A tryptophan on one of the target's helices, with a phenylalanine one turn before it and a lysine one turn after, is the landmark of this site. The target was a bacterial transposase IS4-like domain-containing protein, possibly a single domain of it, and the binder was an 81-residue minibinder. All structures and outcomes below were predicted by computer, and none was measured in a lab.

Target sequence: MIKKICLTTRDGKRVVGCKIVVTSVFETDIENIWCKIQDIDTLREICKPKASFISYDDVPSVWKEGETFCFKLFLHRFIPIGKHTISIIKIDKKSREIVSNEYNKRVTIWNHYIQMEKIAENVTRYTDSIELHAGYLTQFAAWWALKFYKHRQKKWQEII

Starting binder: QEELREELREQLEALRRNDISLPDFARFIRRFLRENGGGKAAFARFLREFPDVYDEVFGDDEEADFRLTAVFWRFIERLDQ

Structure prediction before any mutation:
């Protein structure tokens, strides 16, 4: 489901964006998926083929709170988006939350919130929440994002 | 617009059946843009109606997702120049 929301740009401007939320229940221990998500290669694996993230140079193998990562982004293997930036705002093992802010030339706001919750010993609830703005493309980007995060969560099933 | 949604459905159904080509669908988009003031605003109006109709016709179809995204990307590149 896609909902309209108000967002504030970096320069303080109020804009209309979209919020999407996608949730799955995985038959895996929460520590397994929490550890896997720390690996940047996990991003590449769960995004194929809808999105491909190509490193510009040697990058660390894991995400780190407070750091910014840049990739060459392609959609559907061949559509070049250009430079895509991911800033890791929060990695909190206590609450099992990861917060990142992403952007590229066409998408000015892509705030990504990941939450994991232990339901039982080998049952984990996993949620992707995205707030986004892409100017005149916002509603189209939200539609694509909904399909994309459903895809990512299906791909998670293949590696957990 | 109800008229756009109806026309869009007809075009997407024809595309799914291979009764029209991707270039034919692109010509439909260009006609819509011409008739609705052109530019980013017209394309945004088109894209507002597109998702629901597309999902009704194609559902979850990776190949169609790629093909239609590629078409729209060319319009986006031209509009952003």
């Amino acid at each position: 489901m896609i909902k309209k929301i108000c967002l504030t740009t970096r320069d303080g401007k109020r804009v209309v964006g979209c919020k999407i939320v996608v949730t799955s229940v995985f038959e895996t221990d929460i520590e397994n998926i929490w550890c896997k998500i720390q690996d940047i290669d996990t991003l590449r694996e769960i995004c194929k083929p809808k999105a491909s993230f190509i490193s510009y140079d040697d990058v660390p193998s894991v995400w780190k709170e407070g750091e910014t990562f840049c990739f060459k982004l392609f959609l559907h293997r061949f559509i070049p988006i250009g430079k895509h930036t991911i800033s890791i705002i929060k990695i909190d093992k206590k609450s099992r939350e990861i917060v990142s802010n992403e952007y590229n030339k066409r998408v000015t706001i892509w705030n990504h919130y990941i939450q994991m919750e232990k339901i039982a010993e080998n049952v984990t609830r996993y949620t992707d929440s995205i707030e986004l703005h892409a100017g005149y493309l916002t509603q189209f980007a939200a539609w694509w994002a909904l399909k994309f995060y459903k895809h990512r969560q299906k791909k998670w099933q293949e590696i957990i | 617009q109800e008229e756009l949604r109806e026309e869009l459905r007809e075009q997407l159904e024809a595309l799914r059946r291979n009764d029209i080509s991707l270039p034919d669908f692109a010509r439909f988009i260009r006609r819509f843009l011409r008739e609705n003031g052109g530019g980013k605003a017209a394309f945004a109006r088109f894209l507002r109606e597109f998702p629901d109709v597309y999902d009704e016709v194609f559902g979850d179809d990776e190949e169609a997702d790629f093909r239609l995204t590629a078409v729209f990307w060319r319009f986006i590149e031209r509009l952003d120049q």

At the start, the binder's helix 3 lay against target Tyr136, Gln139, Phe140, Trp143 (the landmark) and Lys147. The following loop reached target Lys147 and Lys154, while helix 4 ran from target Lys50 past His76 and Ile79 to Arg106. Each design changed the incumbent, the best binder up to that point.

## Design 1

Lys40Leu, Asp55Trp and Phe66Leu together ranked far worse than the start. Both leucines kept their predecessors' partners, but the tryptophan in helix 3 gave up a hydrogen bond to target Trp143 and a salt bridge with Lys147. That loss is a plausible cause, though it was not isolated.

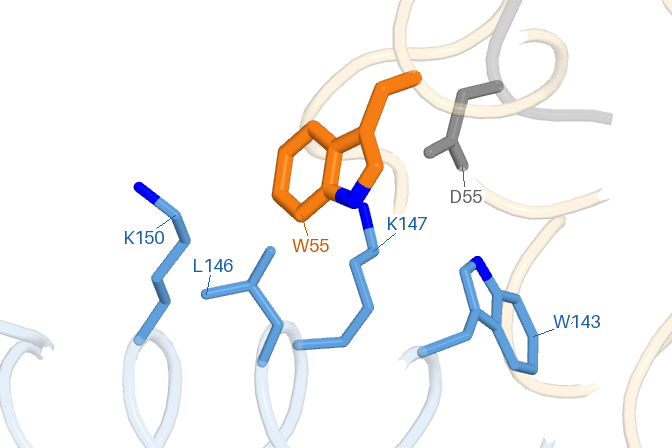
Asp55Trp beside target Trp143, Leu146, Lys147 and Lys150, with the old side chain gray, the new one orange and target residues blue. Dashes in these pictures mark polar contacts in a single prediction; the discussion ignores those that don't recur across predictions.

## Design 2

Asp60Glu, in the loop, ranked about the same and was not kept. The longer acid lost the salt bridge with target Lys154 and only grazed Lys147 and Lys150, suggesting that this bridge mattered little.

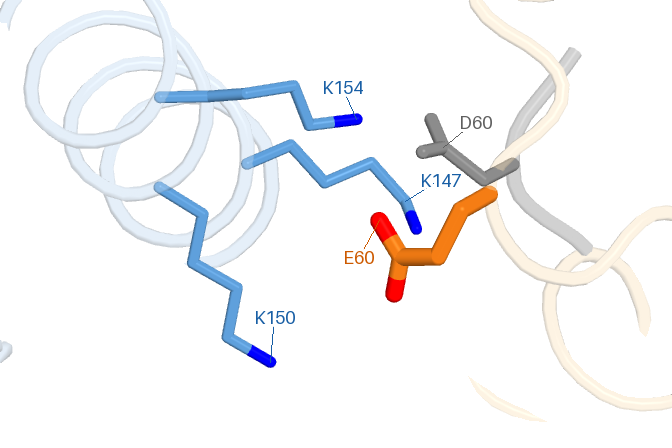
Asp60Glu with target Lys147, Lys150 and Lys154.

## Design 3

With Ile76Trp in helix 4, the binder ranked worse. The indole retained target Arg106 and Leu137 and added Ala134 and Ala141, but elsewhere the binder lost a backbone hydrogen bond to target Lys147 and a salt bridge with Lys50. Other contacts appeared, so the bulky ring may have shifted how the whole binder sat.

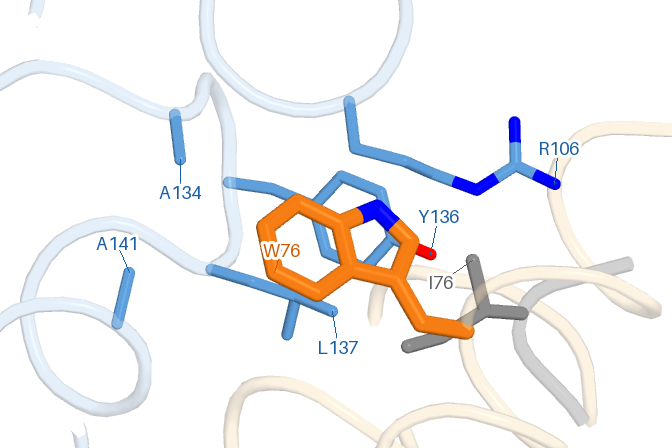
Ile76Trp among target Arg106, Ala134, Leu137 and Ala141.

## Design 4

Ile76Glu ranked worse. The glutamate formed a salt bridge with target Arg106, while binder Asp80 lost its own bridge to that arginine and its hydrogen bond to target Tyr136. The new pair probably just displaced an existing one, while placing a charge against the target's nonpolar Leu137.

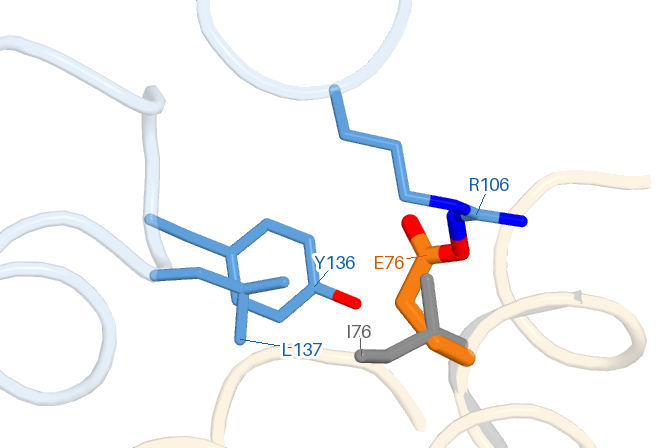
Ile76Glu near target Arg106, Tyr136 and Leu137.

## Design 5

Leu47Ala, in helix 3, ranked far worse. The leucine had rested against target Phe140, and a lone methyl group presumably could not replace that hydrophobic contact. The variant could not be placed reliably on the target, so its contacts are unknown.

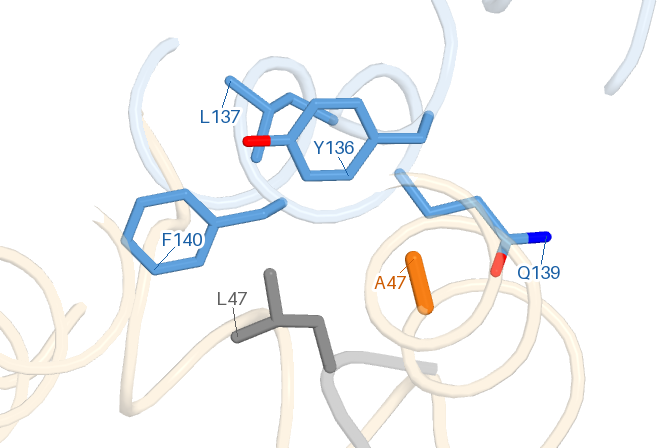
Leu47Ala overlaid on the earlier design's pose, with target Tyr136, Leu137, Gln139 and Phe140.

## Design 6

The combination of Asp55Lys, Phe66Met and Leu79Val ranked worse. In helix 4, the methionine still met target His76 and Phe78, and the valine settled against Tyr136. Binder Lys55, however, found no lasting partner where the aspartate had held target Trp143 and Lys147. Repulsion between the lysines may have contributed.

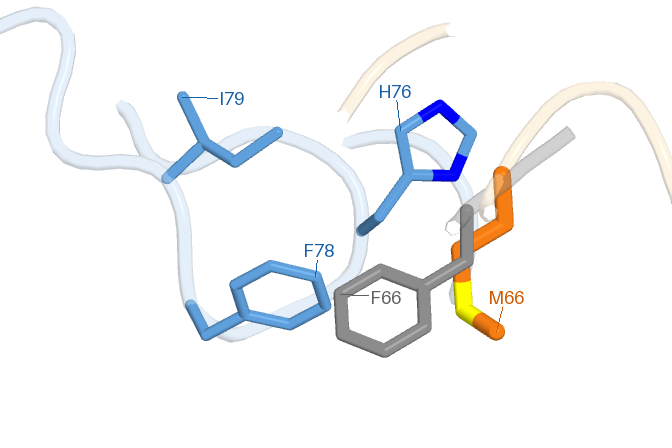
Phe66Met with target His76, Phe78 and Ile79.

## Design 7

Glu62Gln and Thr69Val, both in helix 4, ranked better and replaced the start as the incumbent. Position 62 traded contact with target Lys50 for a backbone hydrogen bond to Lys147, and binder Glu63 took over from Asp65 in pairing with target Lys50. The valine kept target His76 but not Ile79. Swapping a hydroxyl for a methyl may suit this fairly nonpolar patch, but neither change was tried alone.

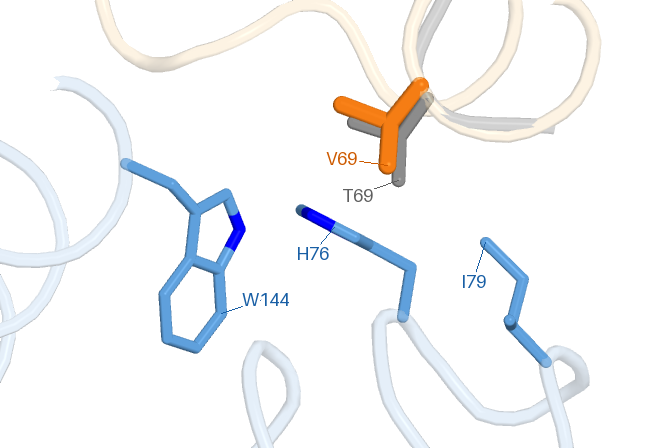
Thr69Val beside target His76, Ile79 and Trp144.

## Design 8

Tyr54Leu with Phe66Met ranked worse than the new incumbent. In helix 3, the tyrosine had spanned target Trp143 and Lys147, whereas leucine reached only Trp143, and backbone hydrogen bonds from binder Asp60 and Gln62 to that lysine disappeared. The methionine kept target His76 and added Phe78, which makes the missing tyrosine ring the likelier cause.

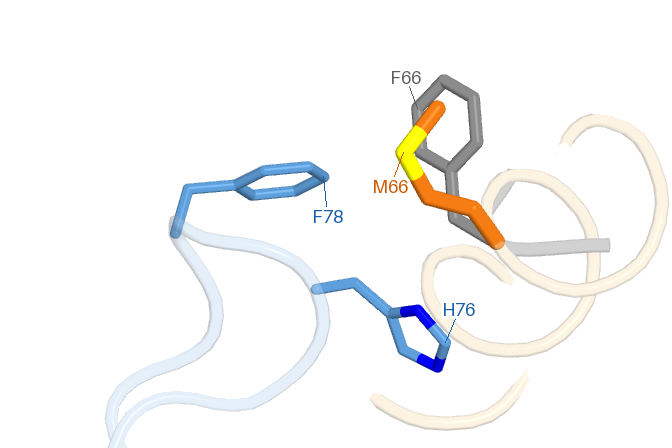
Phe66Met next to target His76 and Phe78.

## Design 9

Tyr54Phe left the ranking about level, and the tyrosine stayed. The phenylalanine touched target Trp143 but no longer Lys147, and nearby binder residues lost contacts with the former while gaining backbone hydrogen bonds to the latter. The hydroxyl appeared dispensable when the ring remained.

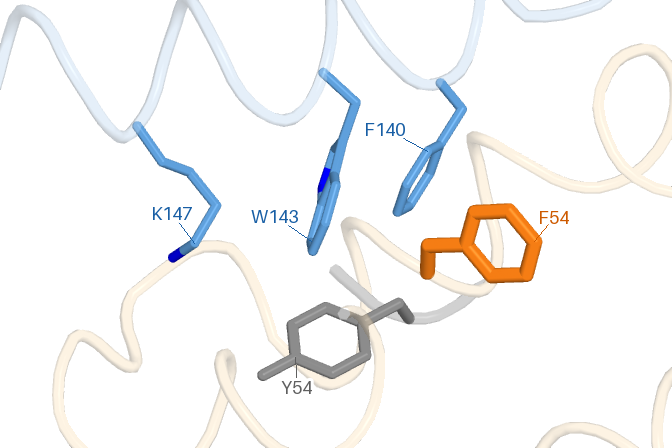
Tyr54Phe with target Phe140, Trp143 and Lys147.

## Design 10

Asp65Glu, in helix 4, ranked better and was carried forward. The incumbent's aspartate had no consistent partner, whereas glutamate formed a salt bridge with target Lys50 and lay against His76, hydrogen-bonding to it. The charge was unchanged, so the gain probably came from the reach of an extra methylene group.

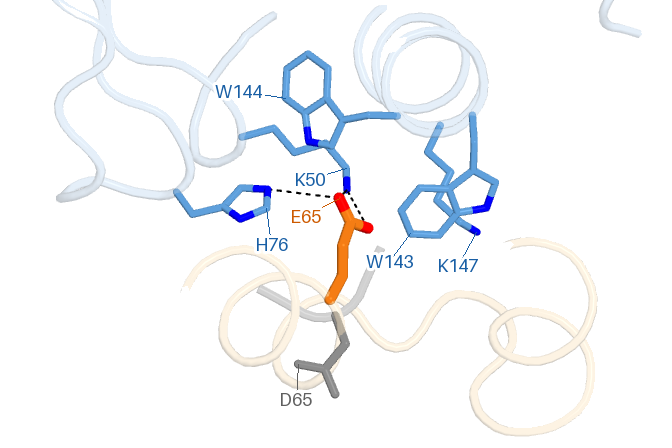
Asp65Glu among target Lys50, His76, Trp144 and Lys147.

## Design 11

A design carrying Tyr54Leu, Glu65His and Phe66Gln ranked far worse. The histidine gave up the links to target Lys50 and His76 and merely brushed Trp143 and Lys147. The leucine again fell short of target Lys147, while the glutamine stayed on His76. Losses at binder positions 54 and 65 may have added up.

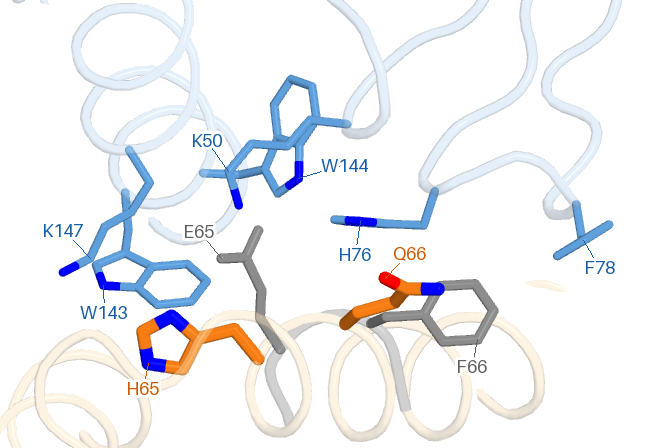
Glu65His and Phe66Gln with target Lys50, His76, Phe78, Trp143 and Lys147.

## Design 12

Pro51Ala, Phe66Gly and Phe72Leu ranked better, and all three entered the incumbent. In helix 3, the alanine stayed against target Trp143 and added a backbone hydrogen bond to it. In helix 4, the leucine kept target Phe140, while the glycine almost lost touch with His76. Binder Val69 and Ala70 now met target Ile79, and binder Gln62 hydrogen-bonded to target His151. Smaller residues may have let the helices sit closer, though no single change can be credited.

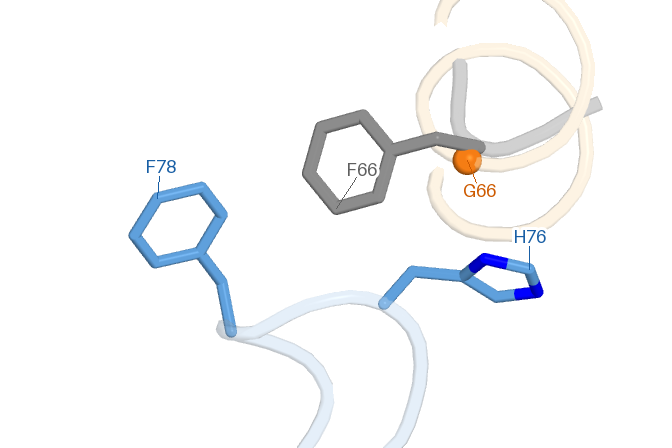
Phe66Gly beside target His76 and Phe78.

## Design 13

Pairing Tyr54Thr with Asp80Tyr made the binder rank far worse. The threonine still touched target Trp143, but without an aromatic face to offer. At the end of helix 4, the new tyrosine lay on target Arg106 and Tyr136, replacing a salt bridge and a hydrogen bond with simple packing. Either loss could explain the drop.

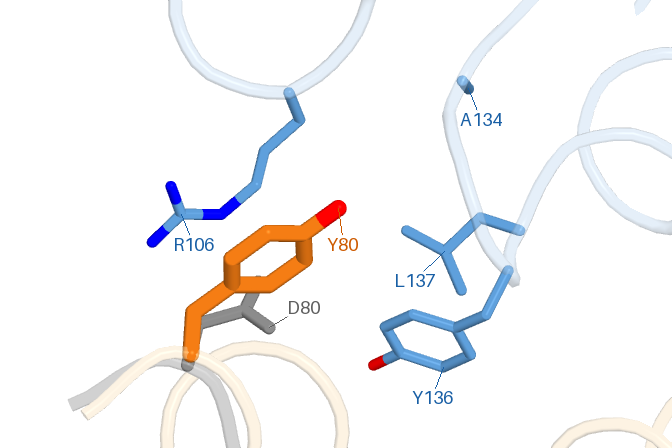
Asp80Tyr near target Arg106, Ala134, Tyr136 and Leu137.

## Design 14

Glu65Tyr ranked worse. The ring spread across target Lys50, His76, Trp143, Trp144 and Lys147, and the residue hydrogen-bonded to Trp144. However, the salt bridge with target Lys50 was gone, as was binder Gln62's bond to target His151. A well-placed negative charge seemed to be worth more here than broad contact.

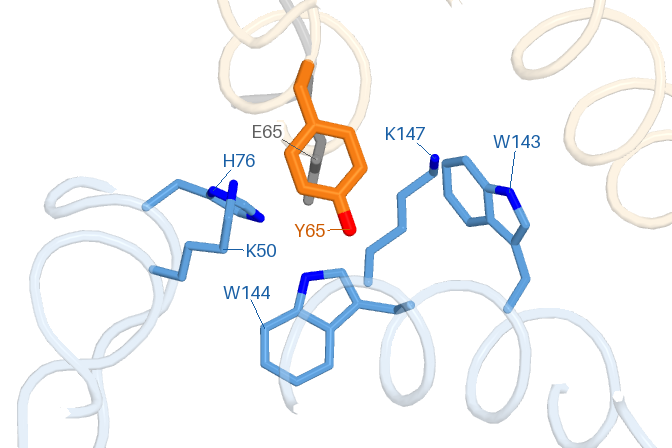
Glu65Tyr among target Lys50, His76, Trp143, Trp144 and Lys147.

## Design 15

Ala51Met ranked on a par with the incumbent and was not adopted. Methionine extended the packing from target Trp143 to Gln139 and Phe140 but lacked the alanine's backbone hydrogen bond, so gains and losses may have cancelled.

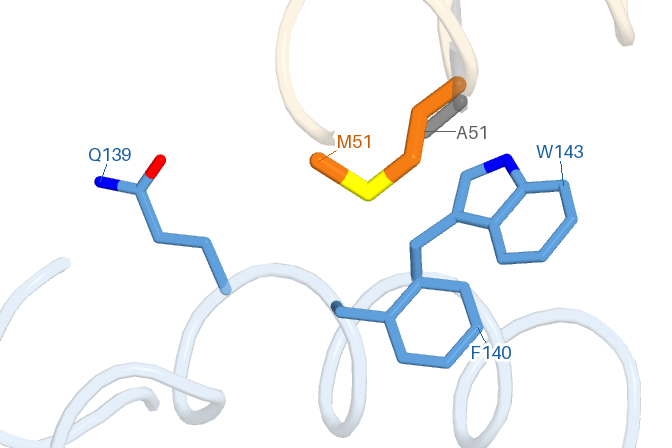
Ala51Met with target Gln139, Phe140 and Trp143.

## Design 16

Lys40Arg, Ala51Gln and Gln62Asp together ranked about the same, leaving the incumbent in place. The arginine rested on target Tyr136 as lysine had. The new glutamine still touched target Trp143 but bonded instead to the backbone of Phe140, and the aspartate exchanged a hydrogen bond to target His151 for a salt bridge with Lys50. These looked like even trades.

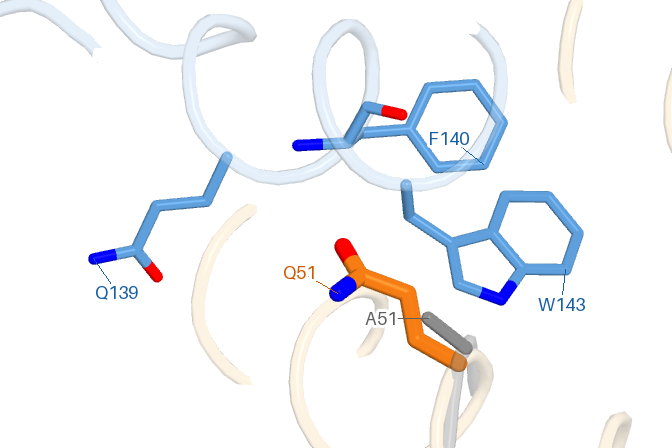
Ala51Gln beside target Gln139, Phe140 and Trp143.

## Design 17

After Glu77Val, in helix 4, the ranking was essentially unchanged, and the glutamate was retained. Both side chains only skimmed target Arg106, consistent with a position at the margin of the interface.

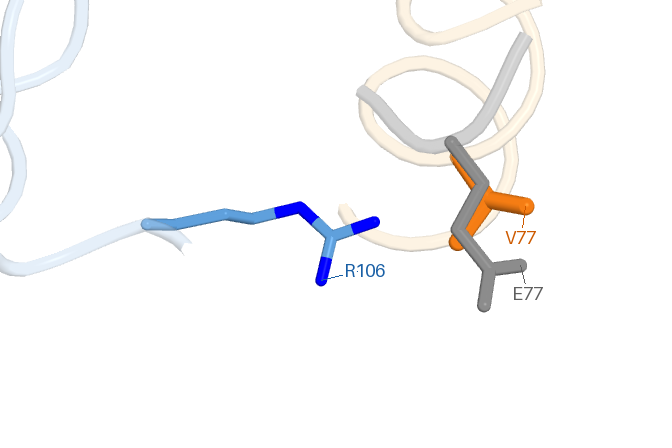
Glu77Val near target Arg106.

## Design 18

Asp55Ser, Val69Gln and Ala70Arg ranked worse as a set. The serine preserved the hydrogen bond to target Trp143 but not the salt bridge with Lys147, which also lost its bonds to binder Gly59 and Asp60, although binder Glu65 paired with it. The glutamine kept target His76 and traded Ile79 for Phe140, while the arginine stayed on Ile79. Either a looser hold on the lysine or polar groups against nonpolar surface could have been responsible.

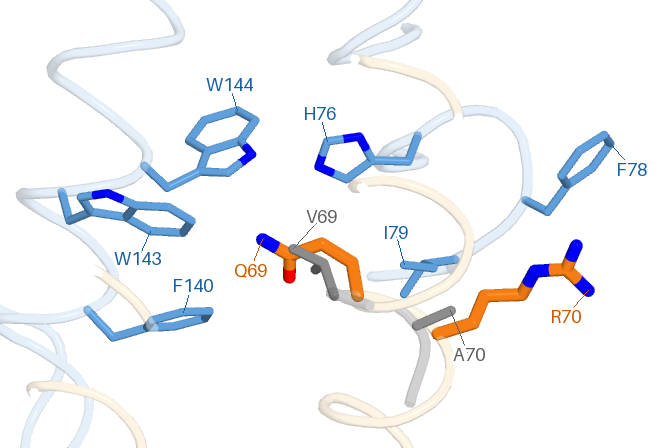
Val69Gln and Ala70Arg with target His76, Phe78, Ile79 and Phe140.

## What the predictions favor

The best binder was design 12, which carried Pro51Ala, Glu62Gln, Asp65Glu, Phe66Gly, Thr69Val and Phe72Leu. It ranked far better than the start, and its interface was predicted with confidence.

Final binder: QEELREELREQLEALRRNDISLPDFARFIRRFLRENGGGKAAFARFLREFADVYDEVFGDDQEAEGRLVAVLWRFIERLDQ

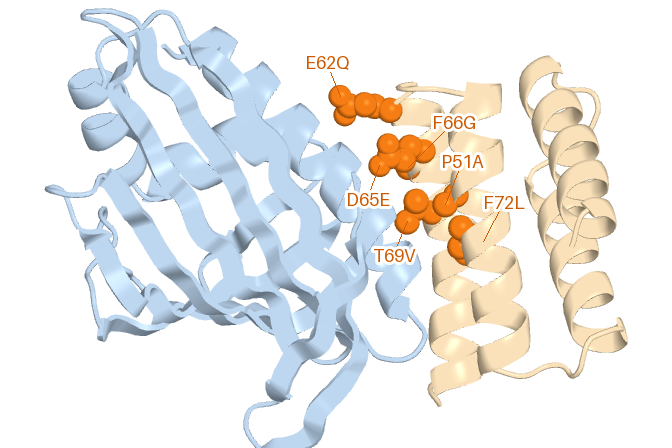
The final complex, with the target pale blue, the binder pale orange and side chains that differ from the start as orange spheres.

The predictions favored nonpolar cover for target Phe140 and Trp143, supplied by binder Leu47, Phe50, Ala51, Tyr54 and Leu72. The evidence was strongest for Leu47. Position 54 seemed to prefer an aromatic ring, though its nonaromatic replacements always came with other changes, while position 51 tolerated longer side chains. Along helix 4, binder Val69, Ala70 and the never-varied Trp73 covered target Ile79, and position 66 needed no large side chain in the final setting.

Around this core, the predictions favored acids within reach of the target's positive charges: binder Glu65 for target Lys50 and, judging mainly from combined changes, binder Asp55 and Asp80 for target Lys147 and Arg106 respectively. They argued against removing those acids, trimming binder Leu47 to alanine, or replacing the mid-sized, nonpolar Ile76 with a bulky ring or a competing acid.